The target was a putative 2'-deoxynucleoside 5'-phosphate N-hydrolase 1 from Lactobacillales, or possibly one domain of it. Its site was a largely helical surface, bordered by strand and loop residues, where leucines lay among acidic and basic side chains.

Target sequence: MKIYFAAAIRGGREDRQLYQKLISFLKMNKHQQVLTEHIGSSQLISTRESKLSDKEIRDRDIDLLTQADLVIAETSQPSLGVGYELAQAEQQAKPVIILHRPGKSTLSAMINGTDYFKDKVHQYETLEDAKRVLNSELELVAKQIKNASEEK

Starting minibinder, 68 residues: SPPMSPEELTRLLLELIGDPDVPPDDYRALLRVRRRFRDAGPDGDPAEIAAMAAEVRAVARRARRAKQ

Backbone model:
């Protein structure tokens, strides 16, 4: 299973640590690959990104999203980029898991009001809550992917 | 090097594009290889695909050494 993990890259130090822990958790399953593992390194990412045009960055990210079996979005820190990626996931009919901390921000009506994301938004407070959601939802997504390939 | 299937090349390319330890110059080269490979498709020239695979393996080796 190829996973596109989307999160705000301009977050604070605590948010970067949270994203790193979530990515590490996803990687514990050897059948799961995180295509956006680089989100956890702000310094090297800054250097690499500064050498790329906006088009190169956008085309890379859309290519990775297109290759993904699943999009996981962490939406607690508002991000135009994450919003755009969720719209692409809807357009491509990608399975989606949205993780949101209501104490951090109010999730945009553009996401909450989209029928495709109904029942895809999971509120959480702690890393352990997020892991519990991911364990349950990843099992369901894995079954859906398997059933679709067997019917083909 | 043994021949790499298109599926194996795709897997390795996607792994390296997401790898936080790939240096900047190698990283841009990976993105160019990914575009070339995607544009070539499954019916691409085997010699060109083999050259792309060799280039990607070299990046993987350098990234592995950087992680020591």
């Amino acid at each position: 299973m190829k996973i596109y993990f989307a999160a705000a890259i301009r977050g604070g130090r605590e948010d970067r640590q949270l994203y790193q822990k979530l990515i590490s958790f996803l990687k514990m399953n050897k059948h799961q690959q995180v295509l956006t593992e680089h989100i956890g390194s702000s310094q090297l990412i800054s250097t690499r990104e500064s050498k790329l045009s906006d088009k190169e960055i956008r085309d890379r990210d859309i290519d990775l999203l297109t290759q993904a079996d699943l999009v996981i979005a962490e939406t607690s820190q508002p991000s135009l980029g994450v919003g755009y990626e969720l719209a692409q996931a809807e357009q491509q009919a990608k399975p989606v898991i949205i993780l949101h901390r209501p104490g951090k921000s109010t999730l945009s009506a553009m996401i909450n009001g989209t029928d495709y994301f109904k029942d895809k938004v999971h509120q959480y407070e702690t890393l352990e809550d997020a892991k519990r959601v991911l364990n349950s939802e990843l099992e369901l997504v894995a079954k859906q992917i398997k059933n679709a390939s067997e019917e083909k | 090097s043994p021949p790499m299937s298109p599926e194996e090349l795709t897997r390795l390319l996607l792994e390296l594009i997401g790898d936080p330890d790939v240096p900047p110059d190698d990283y841009r080269a990976l993105l160019r290889v990914r575009r070339r490979f995607r544009d070539a498709g499954p019916d691409g020239d085997p010699a060109e695909i083999a050259a792309m695979a060799a280039e990607v393996r070299a990046v993987a080796r350098r990234a592995r050494r950087a992680k020591q």

All structures here were computed, and every effect on binding was a judgment drawn from how a prediction rated the interface, with nothing measured.

In the starting design, the binder's first helix set L14 against target K2, L35 and Q67, and I17 against target R60 and L64. The following loop hydrogen-bonded to target R48 through its backbone. Along the second helix, binder P24, Y27, R28 and L31 covered a stretch from target L44 to R60, while binder R34 and R38 formed salt bridges with target D63. Each mutant was made from, and compared with, the best design so far, called the reference. All swaps were in the binder.

With V22N and P24A, the modelled interface deteriorated sharply. The backbone of binder V22 had bonded to target R48, and P24, at the start of the second helix, had nestled against target L44, T47, R48 and K51. The mutant could not be placed reliably. Losing proline's rigid ring may have loosened this corner, though the swaps were not separated.

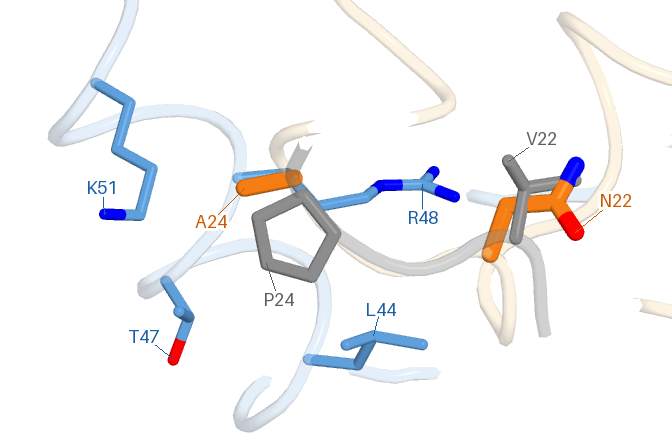
P24A and V22N laid onto the reference pose near target L44, T47, R48 and K51, with old side chains gray, new ones orange and target residues blue. Here and below, any dashes link polar atoms that lie close in one sampled model; the text follows the consensus of the predictions, so the two can differ.

P24W with R34K came out far behind in the prediction, again without a dependable pose. Tryptophan may have been too large for the niche that proline filled, and lysine may have been a poor substitute in the salt bridge from binder R34 to target D63.

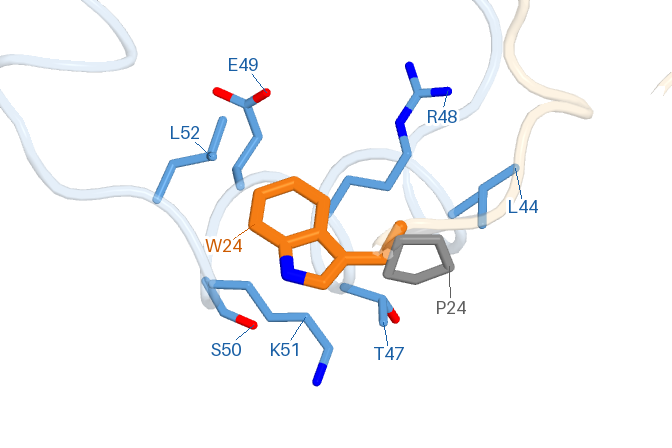
P24W laid onto the reference pose, among target L44, T47, R48 and K51.

The mutant carrying T10N and G18K strongly outperformed the reference in silico. On the first helix, threonine had only grazed target Q67, whereas asparagine hydrogen-bonded to it. Binder G18 had made a backbone hydrogen bond with target H38; lysine instead lay along target L35 and E37, formed a salt bridge with that glutamate, and bonded through its backbone to target R48. Both swaps plausibly supplied a missing polar partner, so neither could take sole credit. This mutant became the reference.

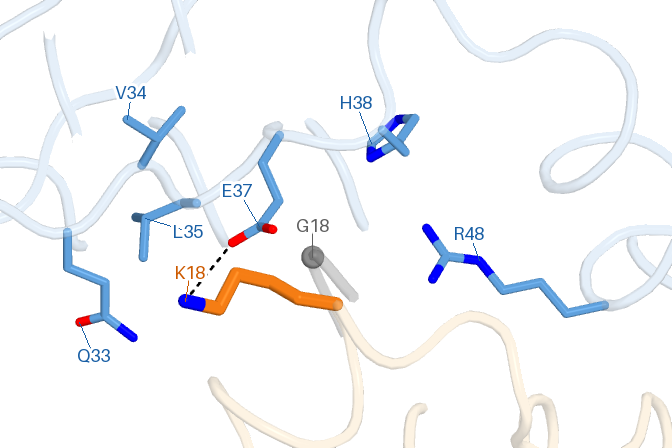
G18K beside target L35, E37, H38 and R48.

Together, R38K and V56A were expected to hurt. On the second helix, lysine still touched target D63 but lost arginine's salt bridge, and binder L14 came away from target L35. Binder position 56, in the third helix, had no lasting target contact with either side chain. The shorter reach of lysine offered one possible explanation.

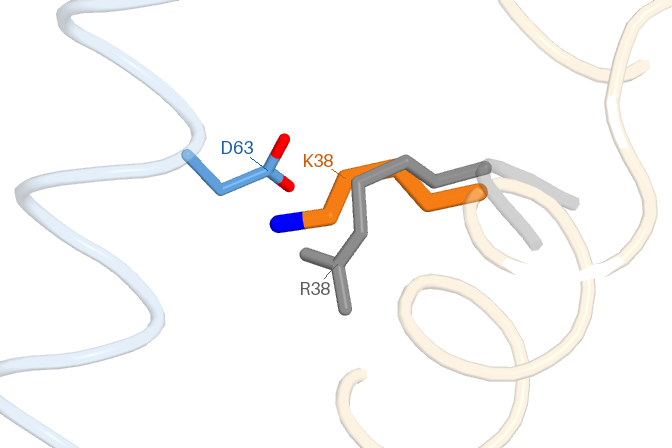
R38K beside target D63.

D21Y, V33G and R38K underperformed in silico as a set. The new loop tyrosine met target L44, but binder K38 merely brushed target D63, and binder K18 lost its contacts with target L35 and R48. Binder position 33 did not engage the target, although glycine there could have destabilized the second helix.

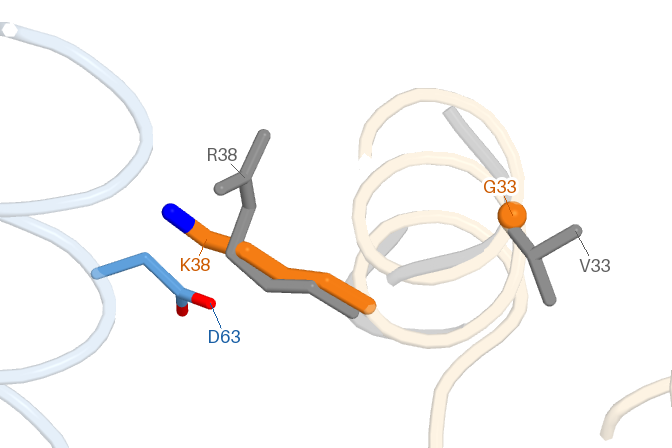
R38K and V33G, with target D63.

Combining R38K, D39R and V56A also left the design behind in the prediction. This time lysine kept the salt bridge to target D63, so a broken bridge could not be a general explanation for these losses. Neither of the other swapped residues held on to the target, and the visible cost was again the contact between binder L14 and target L35.

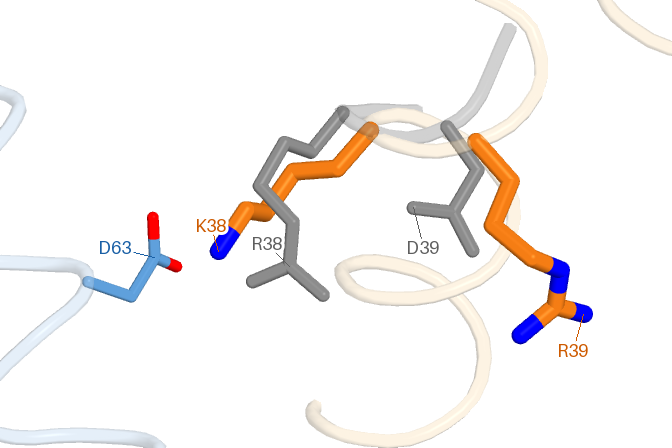
R38K and D39R, with target D63.

When V33G and R38K were paired, the modelled interface deteriorated greatly. The bridge to target D63 survived, and the contacts did not explain the drop; glycine's low helix propensity was a possible cause. The earlier mutant with these same swaps plus D21Y had lost less ground, suggesting that tyrosine helped in that setting.

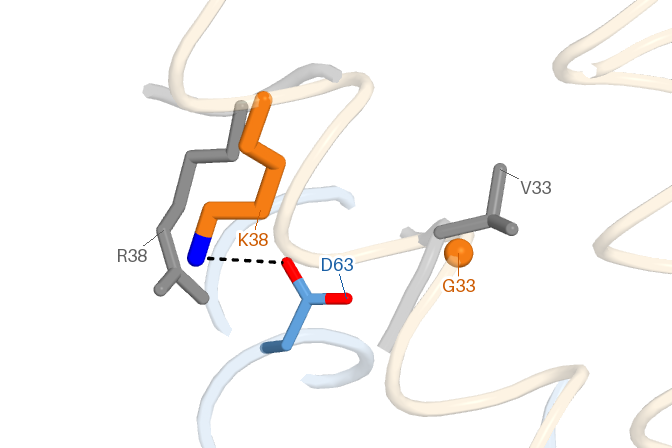
The R38K and V33G swaps, shown with target D63.

L13F, D21Y and R38K together came out ahead in the prediction. On the first helix, phenylalanine lightly touched target D63, where leucine had made no stable contact. Binder K38 rested against that aspartate and kept the salt bridge, while Y21 found no consistent partner. Binder P20 gained target I45, the backbone of V22 replaced those of I17 and K18 in bonding to target R48, and K18 left target L35. A resettled loop may have contributed, but no single swap was shown to be responsible. All three were carried into the new reference.

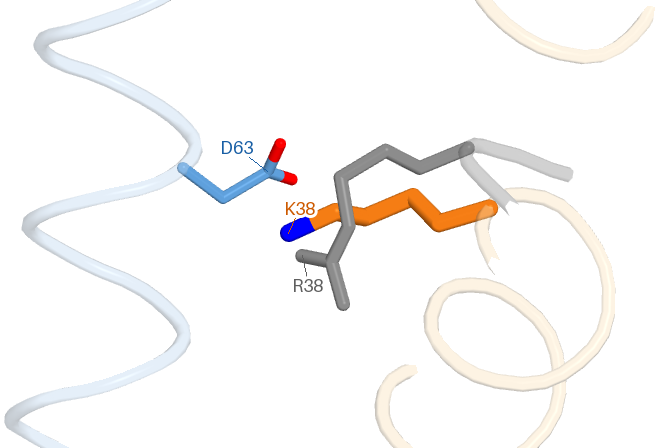
R38K next to target D63.

K18E with Y27F was expected to hurt badly. The salt bridge from binder K18 to target E37 gave way to a close approach of like charges. On the second helix, phenylalanine preserved tyrosine's contacts with target R48 and L52 but lost target R60, having no hydroxyl for the hydrogen bond. Either loss of polar complementarity could have been costly.

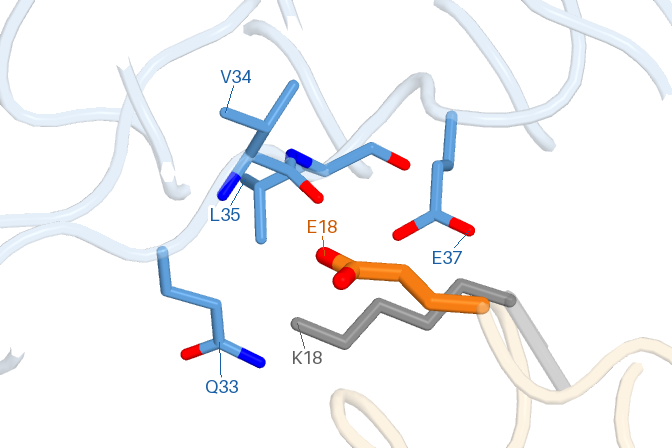
K18E near target Q33, V34, L35 and E37.

The F13L and K18T mutant underperformed by a wide margin in silico. Restoring leucine removed the light touch on target D63, and threonine leaned on target L35 without bridging to target E37. No repulsion was introduced here, which suggested that the positive charge at binder position 18 was itself useful, although the accompanying swap clouded that reading.

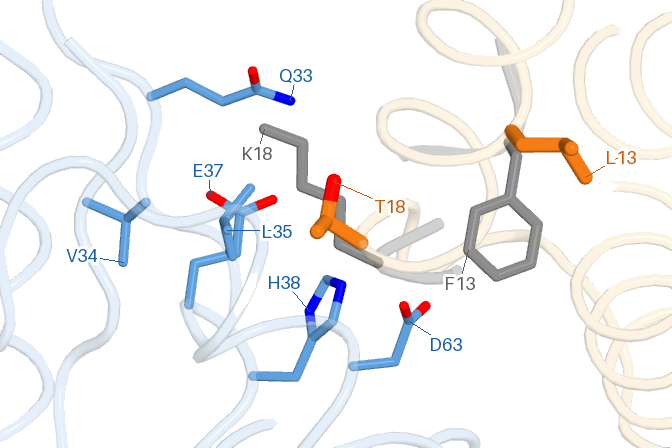
K18T and F13L, with target L35, E37, H38 and D63.

After N10G, E15R and P20E, the modelled interface deteriorated severely, and no trustworthy placement emerged. In the reference, binder N10 and E15 had hydrogen-bonded to target Q67 and Q33 respectively, and P20 had sat against target I45. A glycine in the helix, a reversed charge and a less constrained loop were all plausible liabilities.

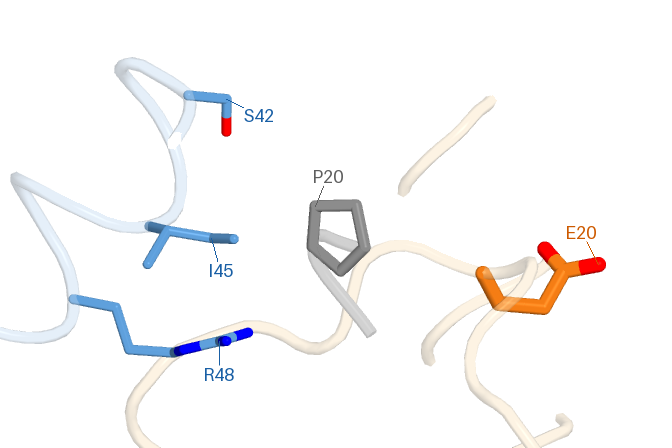
P20E laid onto the reference pose near target S42, I45 and R48.

L31Y and K38D put the design far behind in the prediction. Binder L31 had fitted against target L52 and R60; the larger tyrosine left that leucine and lay against target E56, D59 and R60. Aspartate at binder position 38 faced target D63 with a like charge where there had been a salt bridge. Repulsion and poorer hydrophobic contact may both have mattered.

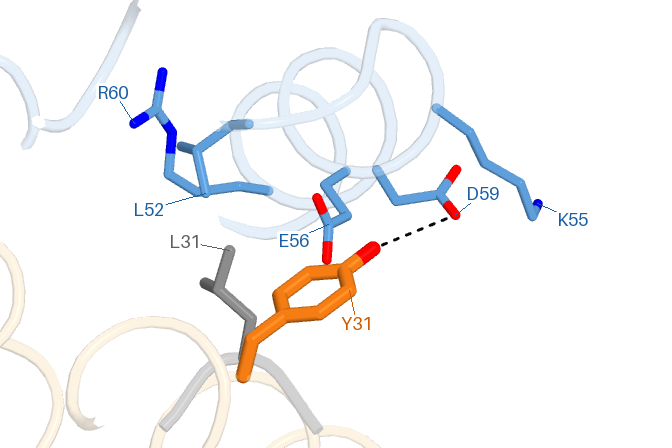
L31Y among target L52, K55, E56, D59 and R60.

A mutant with F13I, R28H and R34P heavily underperformed in silico. Isoleucine lost the glancing contact with target D63. Histidine stayed against target L52 but exchanged arginine's salt bridge to target E56 for a hydrogen bond. Proline gave up the bridge to target D63 and, lacking a backbone amide hydrogen, probably strained the second helix as well.

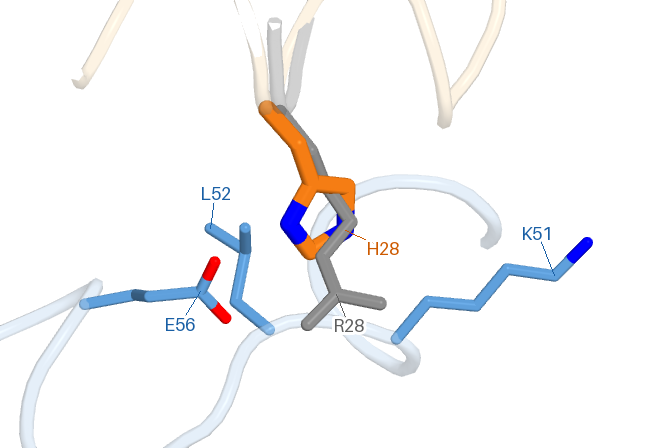
R28H beside target K51, L52 and E56.

L14H, L31F and R35W were expected to hurt a great deal, and the mutant's position on the target was uncertain. Binder L14 had covered target L35, and binder L31 had met target L52 and R60, patches that a polar histidine and a bulkier ring may have suited poorly. Any relief from removing binder R35, which sat near the like-charged target K55, could not be seen.

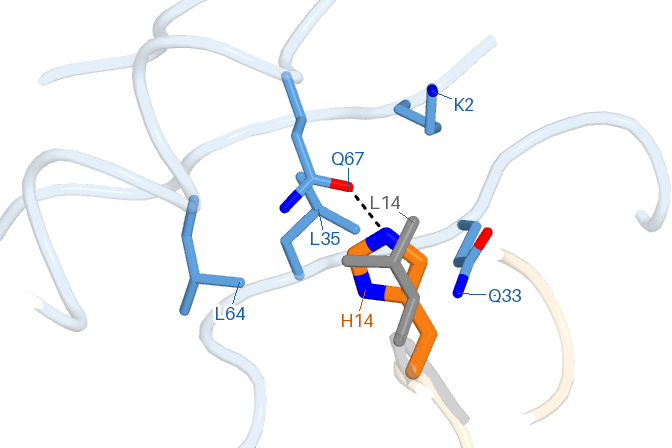
L14H near target K2, Q33, L35, L64 and Q67.

With F13K, I17W and R35D, the design again came out far behind in the prediction. Aspartate could in principle have paired with target K55, but there was no reliable pose to show it. Tryptophan may have crowded the spot where binder I17 met target L64, while lysine replaced a ring that had only skimmed target D63.

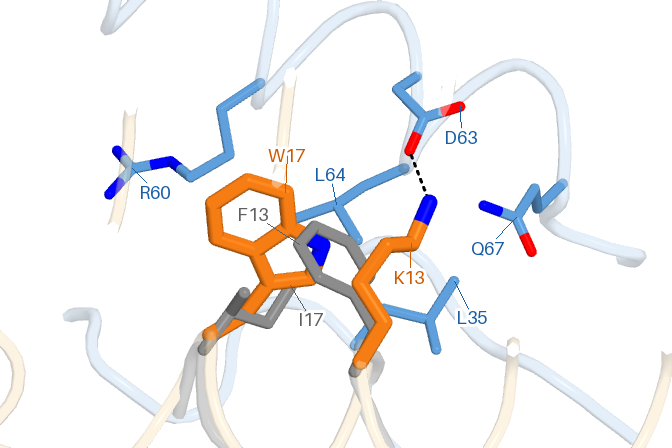
I17W and F13K, with target L35, R60, D63, L64 and Q67.

The modelled interface deteriorated steeply with L14S and L31I, leaving no credible arrangement of the complex. Serine removed most of the nonpolar surface that had met target L35, and isoleucine altered the shape presented to target L52 and R60. Weaker hydrophobic anchoring on both helices was a reasonable inference.

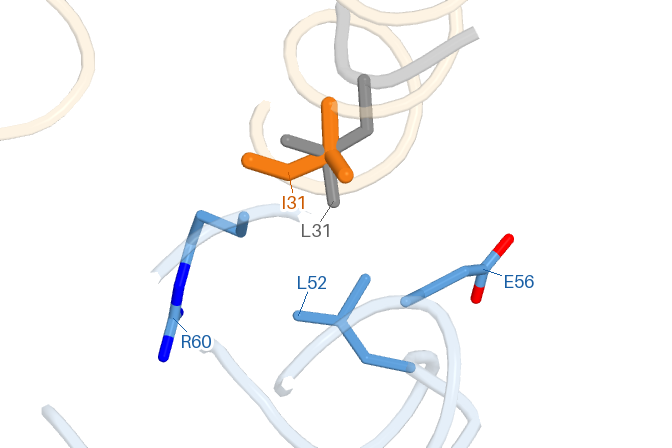
L31I near target L52, E56 and R60.

With G44A and V56A, the modelled interface improved. Neither binder position, one in a loop and the other in the third helix, engaged the target before or after. Elsewhere, binder L14 regained target Q67 and binder I17 regained target R60, so the effect may have come indirectly through the binder's fold. V56A had also appeared in losing mutants, and its own contribution remained unclear. Both swaps entered the reference.

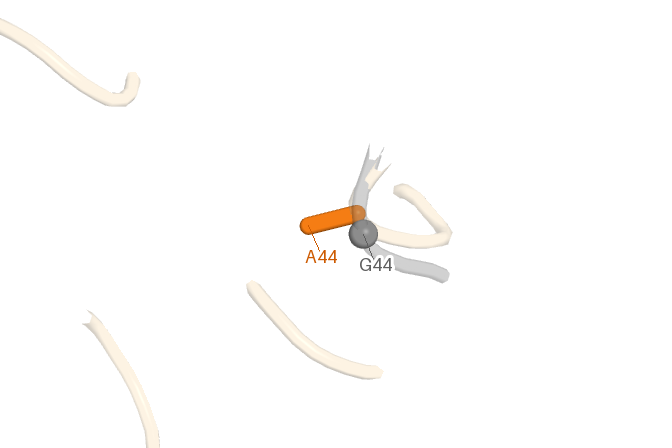
G44A, with no target residue close enough to be drawn.

P20D with K38R fell far behind in the prediction and could not be placed with any certainty. Binder P20 had rested on target I45, and K38 had bridged to target D63. Because arginine had made that bridge in earlier references, suspicion fell on the aspartate, which removed a loop proline and added negative charge near target E37. It was not tested alone, however.

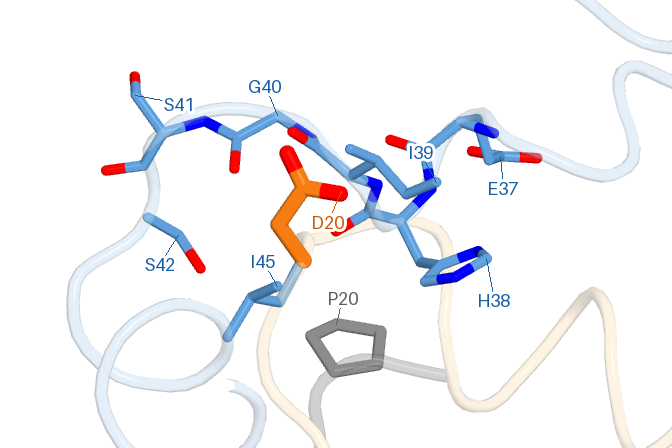
P20D laid onto the reference pose near target E37, H38, S42 and I45.

Y21F and L31I greatly underperformed in silico. Binder Y21 lay against target L44 in this reference, and phenylalanine lost that contact. Isoleucine still met target L52 and R60, but binder R28 lost its bridge to target E56 and L14 slipped from target Q67. New contacts, including a salt bridge from binder D25 to target K51, apparently did not compensate. Even these conservative swaps seemed able to shift how the binder sat.

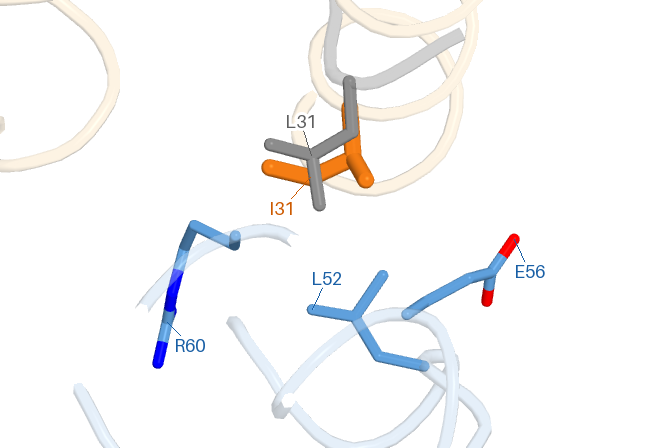
L31I beside target L52, E56 and R60.

The best design overall was therefore the reference that carried T10N, L13F, G18K, D21Y, R38K, G44A and V56A. It came out far ahead of the start in the prediction, with a confidently modelled interface.

Final sequence: SPPMSPEELNRLFLELIKDPYVPPDDYRALLRVRRRFKDAGPDADPAEIAAMAAEARAVARRARRAKQ

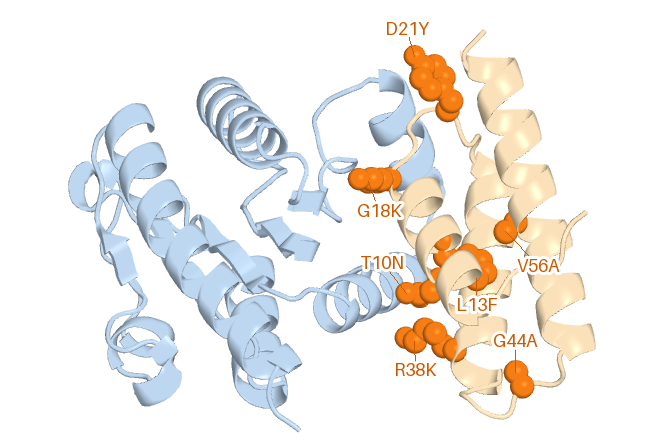
The whole final complex, with the target pale blue, the binder pale orange and side chains that differ from the start as orange spheres.

The predictions favored a binder with aliphatic side chains over the target's leucines: L14 on target L35, I17 on target L64, and L31 on target L52. Around these they favored matched polar partners, with binder N10 at target Q67, K18 at target E37, Y27 at target R60, R28 at target E56, and positive side chains at binder positions 34 and 38 facing target D63. The choice between lysine and arginine at 38 was never isolated. In and beside the loop, the preferred design kept binder P20 and P24, placed Y21 on target L44, and offered backbone hydrogen bonds to target R48.

Since the swaps came in groups, the warnings were less certain for any one position. The predictions disfavored mutants that put acids opposite target E37 or D63, replaced binder P20 or P24, introduced glycine or proline into the contacting helices, or changed the size, shape or polarity of binder L14, I17 and L31.